# Mutational analysis of a nanobody designed against stage V sporulation protein G

The target was stage V sporulation protein G (SpoVG) from Clostridia. The site combined a helical surface, bearing both hydrophobic and charged side chains, with a neighboring loop and short stretches of strand. All structures were computer models, and all effects on binding were predicted from them rather than measured.

Target sequence: MATLDIRITSMYPPGSQGGTRAYASATIDGCFAVRGIKVVEGGKDGLFVSMPSRKNQDGYKEVCFPVTAEFREQLYSGVLNAYHQALTMAQAPAAPQQAAPEQEATGQQMAGM

Starting nanobody sequence: EVQLLESGGGEVQPGGSLRLSCAASGFVFLFLGMSWYRQAPGKQREWVSTISSDGSTDYAESVKGRFTISRDNAKNTLYLQMSSLRAEDTAVYYCARRGIGVSPWDTSPSSFVWGQGTLVTVKP

In silico complex, binder last:
């Protein structure tokens, strides 16, 4: 199991950026960084994660990607979890809200801007 | 870690009903589509039903009108309500999810996350 630090770097309303809902970065084991990871609408299959890609004459090709199923699940589930936490924080009431029934702020703010 | 755990299988008379459950953990269930597969003795595993993240459903022709897939996103649980059961429905039923980022056209069993299965037996 690798140690992952995953940060959502931008988020978009559904439909406003084609199918892209968010961008993320991942730092793997504190020593290797990947930028440009996307959270993408997958239609009926749900959300999926797209690794950074470069356009060639044959279309787009990922320039880096997990090569084991175990790490793919760890990285991609981690990205979707970070996205879910970011969505949850964007929907939560502002911190000193009174007791409207509700959602509380959960999780930690993303650092790094 | 990602886990899928099925329950609710058992023996039933023809024409009877069962409800299967699948408890999911280790991933954000509400973002992802979920499926049921089944495997009868001596046969290949076959697709039964899929429910998308938005609740849209699809069914194998052999179970249409008899089985209903549903999900409870608050409980991270997938369900299969089976009615009008027949001897041909006897199988181990598996909860499944496609690996995140795997092509929808990739049907390899290794491209899915599987539960352990729950046995459904329809007595003749």
């Amino acid at each position: 199991m690798a140690t992952l630090d995953i940060r959502i770097t931008s988020m978009y309303p559904p439909g406003s950026q084609g199918g892209t809902r968010a961008y993320a970065s991942a730092t793997i084991d504190g020593c290797f960084a990947v930028r440009g990871i996307k959270v993408v609408e997958g239609g009926k299959d749900g959300l999926f994660v797209s690794m950074p890609s470069r356009k060639n004459q044959d279309g787009y090709k990922e320039v880096c990607f997990p090569v084991t199923a175990e790490f793919r699940e760890q990285l991609y589930s981690g990205v979707l979890n970070a996205y879910h936490q970011a969505l949850t924080m964007a929907q939560a009431p502002a911190a000193p809200q009174q007791a409207a029934p509700e959602q509380e702020a959960t999780g930690q703010q993303m650092a790094g801007m | 870690e990602v886990q899928l755990l099925e329950s609710g299988g058992g023996e039933v008379q023809p024409g009877g009903s069962l409800r299967l459950s699948c408890a999911a953990s280790g991933f954000v269930f509400l973002f992802l589509g979920m499926s049921w597969y089944r495997q009868a003795p001596g046969k290949q595993r076959e697709w039964v039903s899929t429910i998308s993240s938005d609740g849209s459903t699809d069914y194998a022709e052999s179970v249409k009108g008899r089985f209903t897939i549903s999900r409870d996103n608050a409980k991270n649980t997938l369900y299969l309500q089976m009615s009008s059961l027949r001897a041909e429905d006897t199988a181990v039923y598996y909860c499944a999810r496609r690996g995140i980022g795997v092509s929808p056209w990739d049907t390899s069993p290794s491209s899915f996350v599987w539960g352990q299965g729950t046995l459904v037996t329809v007595k003749p």

Residues were numbered sequentially along each chain, without an antibody numbering scheme. In the starting model, the binder's CDR1 lay against target D45 and L47 and the helix from L80 to H84. CDR2 met target K44, while CDR3 formed salt bridges with target D45 and E73 and covered the helix around Y76. Each variant was built on, and compared with, the best design up to that point, termed the working design.

## The target loop and its surroundings

The P104I mutation replaced a CDR3 proline that only grazed target D45. It was predicted to be unfavorable for binding. The isoleucine made the same marginal contact, so the contacts did not explain the result, although proline may have helped to hold CDR3 in shape.

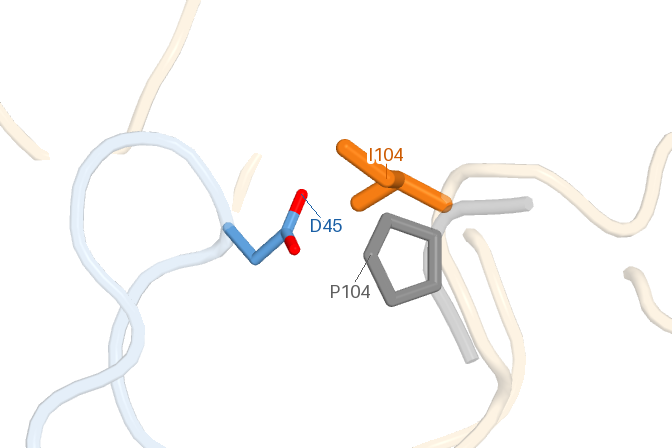
Binder mutation P104I beside target D45, with the old side chain in gray, the new one in orange and the target in blue. Each close-up shows one of several predicted models, with close polar atoms joined by dashes; the text follows the consensus of the predictions, so the two can differ.

G33N added a side chain to a CDR1 glycine whose backbone was hydrogen-bonded to that of target D45. The change decreased the binder's predicted affinity. The asparagine bonded to the backbone of target K44 and rested against D45, but the original backbone bond disappeared, as did the contact of binder S52 with K44 and the salt bridge of binder R98 with D45. The added atoms probably disturbed a close fit against the target loop.

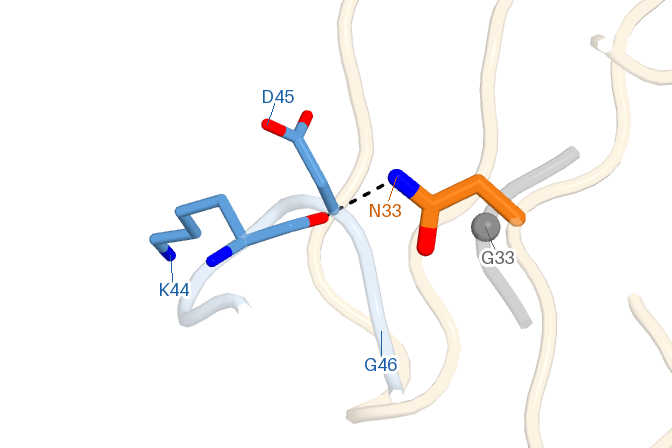
Binder mutation G33N with target K44, D45 and G46.

R97K and V102W were introduced together in CDR3, where R97 formed a salt bridge with target E73 and V102 lightly touched target R72. The variant ranked far below the working design in predicted binding. It could not be placed on the target with confidence. Lysine retains the charge of arginine but has less reach, and tryptophan adds considerable bulk, but their effects could not be separated.

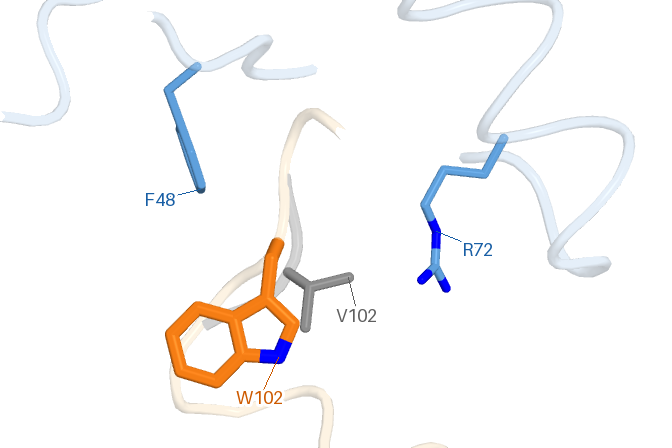
Binder mutation V102W with target F48 and R72.

S53R lengthened a CDR2 residue that made only glancing contact with target K44 and G46. The computed effect was favorable, and the variant became the working design. The arginine formed a salt bridge with target E41 and lay against G46 and L47. Its length apparently brought a positive charge to a carboxylate beyond the reach of serine, while adding packing along the way.

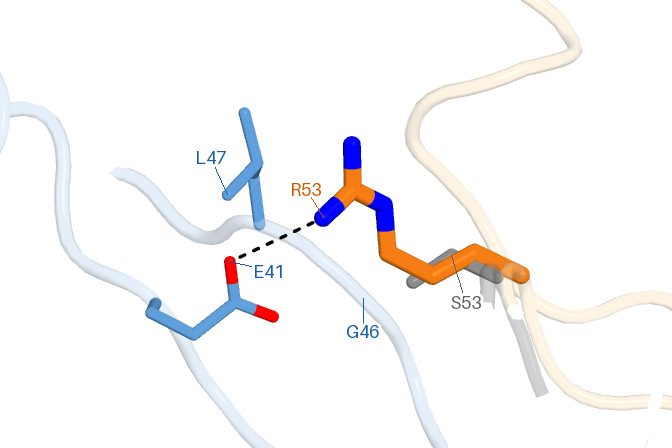
Binder mutation S53R with target E41, G46 and L47.

G33S placed a small polar side chain on the glycine that bonded to the backbone of target D45. This change lowered the binder's expected affinity. Like asparagine, serine bonded to the backbone of target K44 and gave up the bond to D45, suggesting that even a small side chain interfered with the pairing of the two backbones.

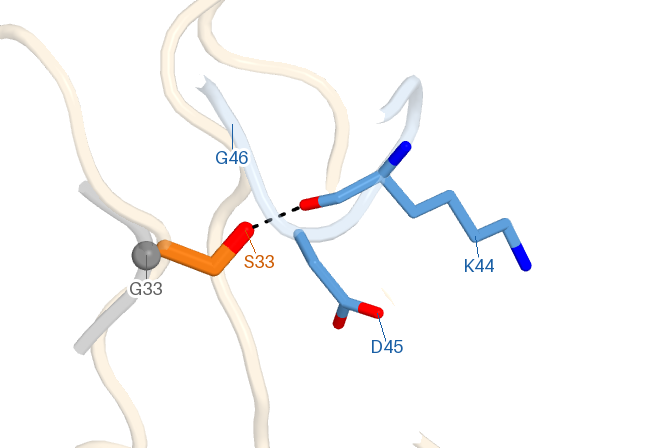
Binder mutation G33S with target K44, D45 and G46.

## The helical face and adjacent strands

The next variant combined G33S, I100F and S110E. Binder G33 bonded to target D45, while I100 made a backbone hydrogen bond with target E73 and packed against Y76, S77 and L80. Binder S110 brushed target A69. Modelled binding was far worse than for the working design. F100 made broader contact with the helix, including target R72, but S33 again exchanged the D45 bond for one to K44, and binder R98 lost its salt bridge. G33S, already unfavorable alone, probably contributed; the roles of the other mutations were unresolved.

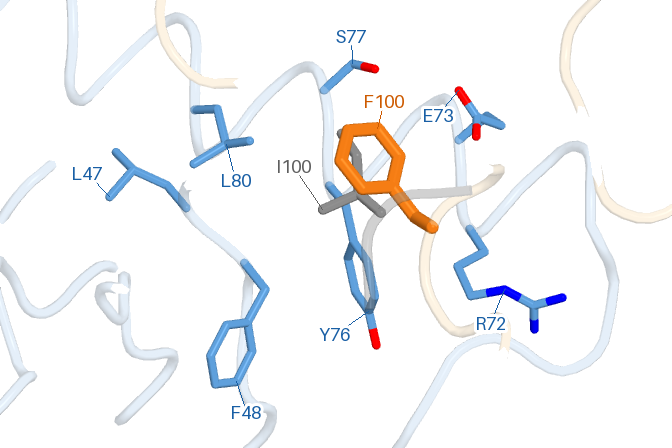
Binder mutation I100F with target residues including R72, E73, Y76, S77 and L80.

F31M, R97F and I100W altered CDR1 and CDR3 together. F31 shared a backbone hydrogen bond with target L47 and sat among L47, L80, Y83, H84 and L87. Binder R97 paired with target E73, and I100 covered the helix around target Y76. The combination was predicted to be strongly unfavorable, and no reliable binding orientation emerged. Removing both a well-packed ring and the charge facing E73 was a plausible cause, though no single mutation could be blamed.

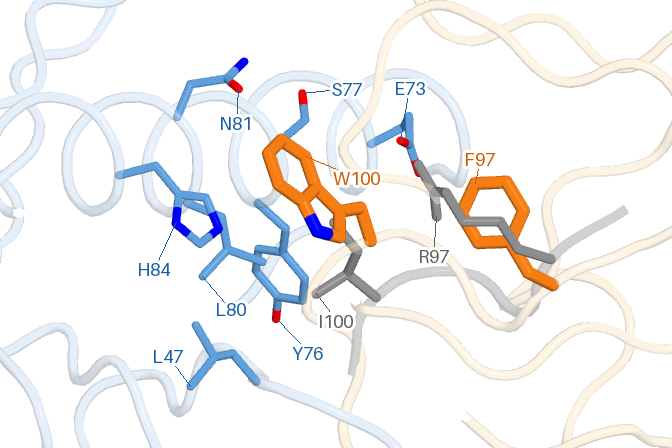
Binder mutations I100W and R97F with target residues including E73, Y76, S77 and L80.

R53S, G99R and S111G were then applied. R53 bridged to target E41 and lay against G46 and L47, G99 scarcely reached target E73, and S111 had no stable contact. Together, the changes sharply decreased predicted affinity. S53 and R99 touched the target only marginally, and G111 remained free. Binder V2 gained a contact with target E73, while I100 lost its hydrogen bond there. Reversing the beneficial S53R mutation, and so losing the E41 salt bridge, likely accounted for part of the decline.

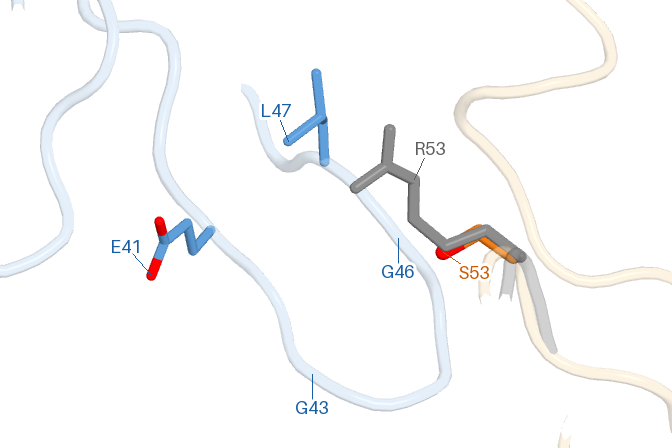
Binder mutation R53S with target E41, G43, G46 and L47.

Another variant carried F31Y, L32I and S110N. F31 occupied the patch between target L47 and the helix, L32 loosely bordered target D45 to L47 and L80, and S110 grazed target A69. The prediction placed it far behind the working design. The binder shifted, leaving Y31 and I32 without stable contacts and breaking those of V28 and G33. CDR3 formed new ones, including hydrogen bonds from N110 to target R72 and from G101 to target V49. A tyrosine hydroxyl may have suited the largely nonpolar patch poorly, but that mutation was not examined alone.

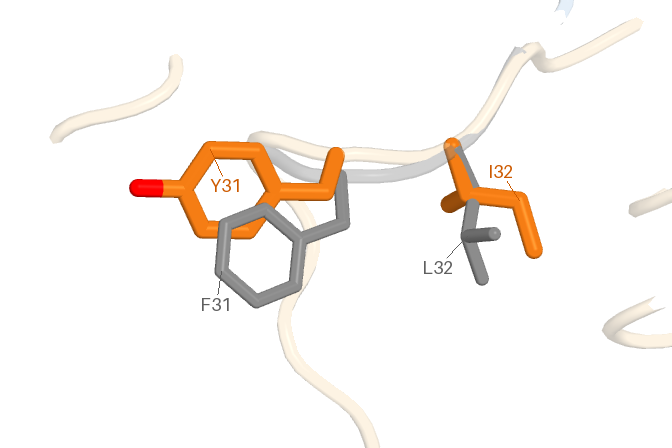
Binder mutations F31Y and L32I, with the previous binder superimposed on the new pose.

V28H exchanged a CDR1 valine that rested against target N81 and H84. Its computed effect on binding was highly unfavorable. The position of the binder became uncertain, so no new contacts could be assigned. Because this was a single mutation, it suggested that a compact, nonpolar side chain fitted this part of the helix much better than a larger, polar ring.

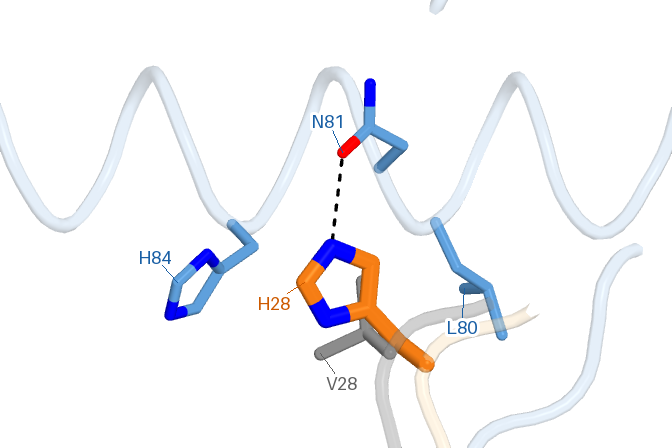
Binder mutation V28H with target L80, N81 and H84.

G99R, I100F and S108D were combined in CDR3. G99 skimmed target E73, I100 bonded to E73 and lay over target Y76, S77 and L80, and S108 had no persistent partner. These changes increased the binder's predicted affinity, and all three entered the working design. F100 lacked the hydrogen bond but extended its packing to target R72 and E73, and binder V2 also met E73. Neither R99 nor D108 engaged the target steadily. Wider coverage of the helix by the aromatic ring was the most direct explanation, although indirect effects of the other two remained possible. The earlier losses involving I100F or G99R thus appeared to depend on the accompanying mutations.

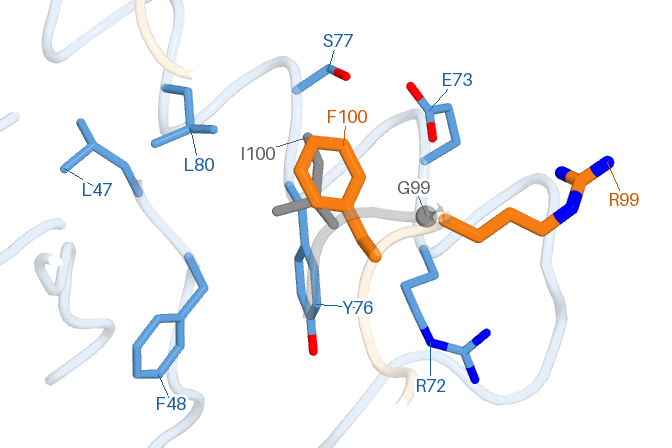
Binder mutations I100F and G99R with target residues including R72, E73, Y76, S77 and L80.

V28Y and F31S changed two CDR1 residues on the helix. V28 now touched target L80, N81 and H84, and F31 still filled the patch beside target L47. Relative to the working design, predicted binding was far poorer, and the model gave no dependable arrangement of the complex. Serine presumably could not replace the packing of phenylalanine, and a ring at position 28 did not make up for it.

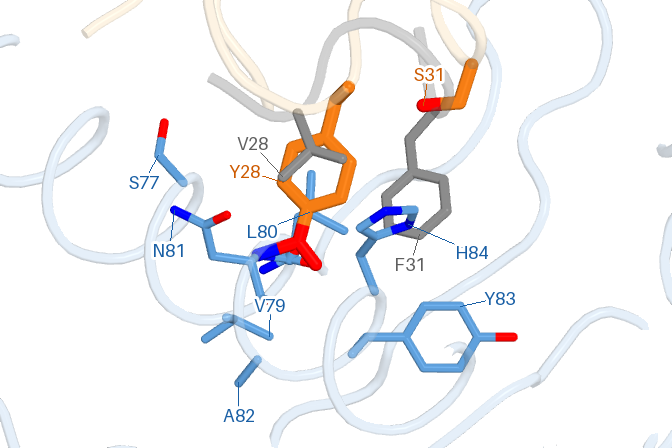
Binder mutations F31S and V28Y with target residues including L80, N81, Y83 and H84.

V28I and G33D modified the valine on target L80, N81 and H84 and the glycine bonded to target D45. The pair was predicted to be very unfavorable. No well-defined complex was obtained. Aspartate would put both a side chain and a negative charge next to target D45, a likely liability given the other results at position 33. Whether isoleucine alone would be tolerated at position 28 remained unknown.

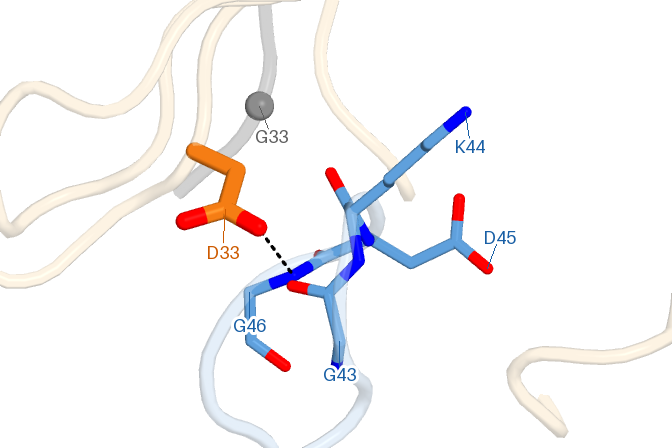
Binder mutation G33D with target G43, K44, D45 and G46.

## The interface rim and the CDR1 contacts

T107S removed a methyl group from a CDR3 residue with no stable target contact. The change left predicted affinity essentially unaltered and was not retained. Serine also stayed clear of the target, as might be expected of a conservative substitution outside the contact surface.

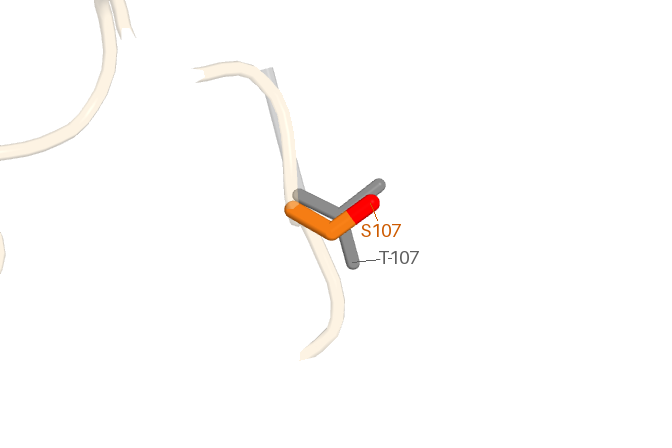
Binder mutation T107S in close-up.

G33S was next combined with S110E and F112Y. Of the original residues, only G33 engaged the target consistently, through its backbone bond to D45. The variant was computed to bind less well than the working design. S33 retained only faint contact with target K44 and D45, binder S52 gained a bond to the K44 backbone, and E110 and Y112 found no partners. Loss of the D45 bond was again the likely cost.

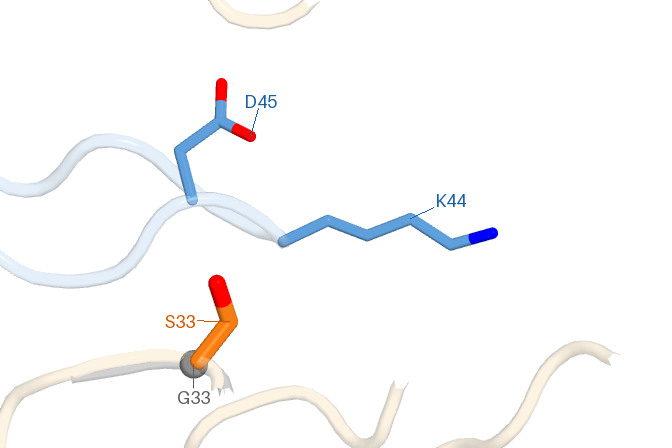
Binder mutation G33S with target K44 and D45.

F31L, L32F and R53F affected three residues around target L47. F31 packed between it and the helix, L32 touched it lightly, and R53 lay against it while pairing with target E41. The modelled effect was strongly unfavorable, and the binder could not be reliably positioned. The variant removed both the ring at position 31 and the charge facing E41, and added bulk at position 32; any of these could have contributed.

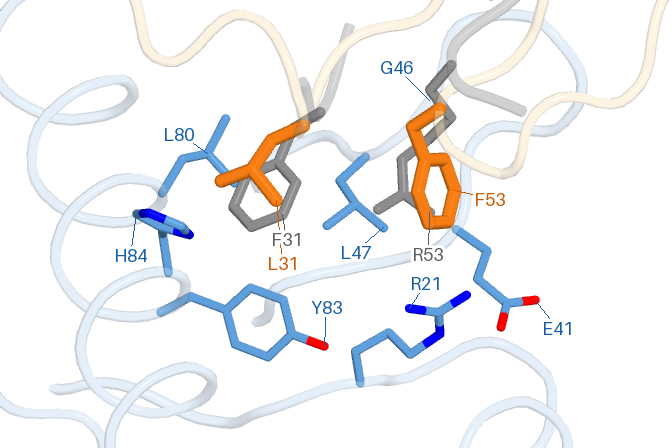
Binder mutations F31L and R53F with target residues including E41, L47, L80, Y83 and H84.

D54K in CDR2 and V102Y in CDR3 replaced two residues that had no steady contact in the working design. The changes raised the binder's predicted affinity, and both were carried forward. The contacts did not explain the gain: Y102 had no stable partner, K54 lay near the like-charged target R21, and binder R98 came close to target K44. Removing a negative charge in the vicinity of target E41, or altering the conformation of CDR3, might have helped, but neither mutation was isolated.

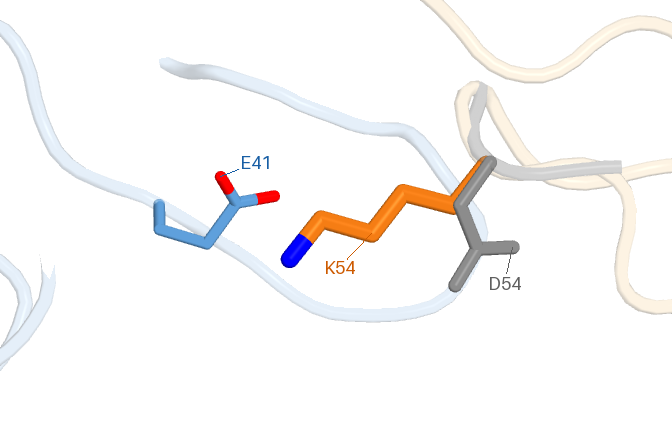
Binder mutation D54K with target E41.

F31L was also combined with R98Y and G101L. F31 contacted target L47, L80, Y83, H84 and L87, binder R98 formed a salt bridge with target D45, and G101 just reached target R72. Against the working design, predicted binding was far worse. The binder shifted, and L31 kept its backbone bond and its packing with target L47 and L80 but lost Y83, H84 and L87. Y98 rested against target D45 and F48 without a salt bridge, L101 made only slight contacts, and binder V28 lost target L80. Reduced hydrophobic coverage and the missing charge pair probably both mattered.

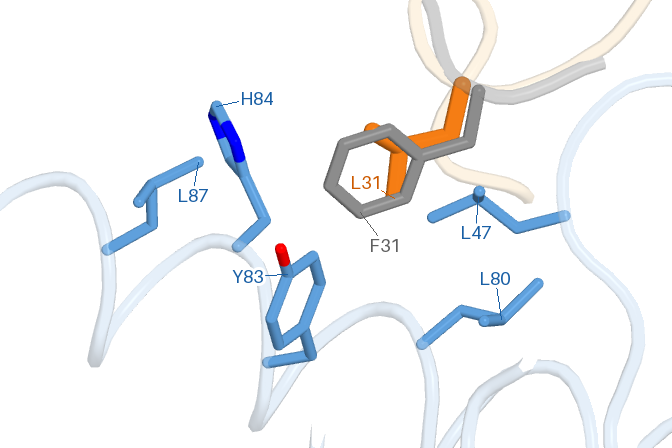
Binder mutation F31L with target L47, L80, Y83, H84 and L87.

## The complete interface

The best design carried S53R, D54K, G99R, I100F, V102Y and S108D. It ranked far above the starting nanobody in predicted binding, and its interface was modelled with confidence.

Final nanobody sequence: EVQLLESGGGEVQPGGSLRLSCAASGFVFLFLGMSWYRQAPGKQREWVSTISRKGSTDYAESVKGRFTISRDNAKNTLYLQMSSLRAEDTAVYYCARRRFGYSPWDTDPSSFVWGQGTLVTVKP

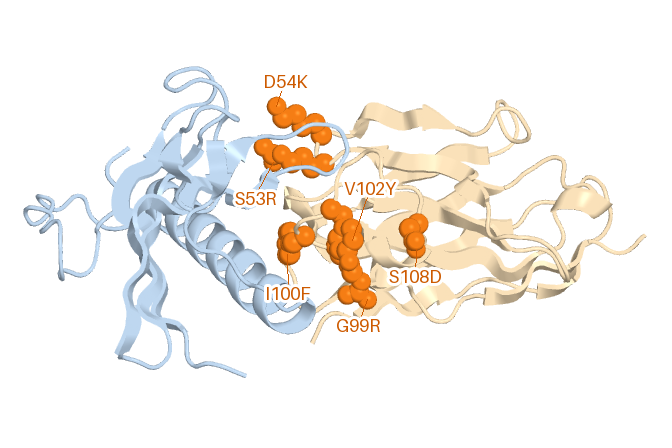
The final complex, with the target in pale blue, the binder in pale orange and side chains that differ from the start as orange spheres.

The predictions favored a binder that covered the target helix with nonpolar side chains: a compact valine at position 28, a phenylalanine at 31 reaching from target L47 to Y83, H84 and L87, and a phenylalanine at 100 spanning target R72 to L80. They also favored glycine at 33, which allowed backbone pairing with target D45. Around these contacts, arginines at binder positions 53, 97 and 98 matched target E41, E73 and D45, respectively. Single mutations supported the preferences at 28, 33 and 53, whereas the others rested on modelled contacts and combined mutations, and the benefit of K54 with Y102 remained unexplained.

The predictions argued against adding a side chain at position 33, placing histidine at 28 or exchanging P104 for isoleucine. They also suggested preserving F31 and the three salt-bridging arginines, since every variant that replaced one of them was predicted to bind far less well.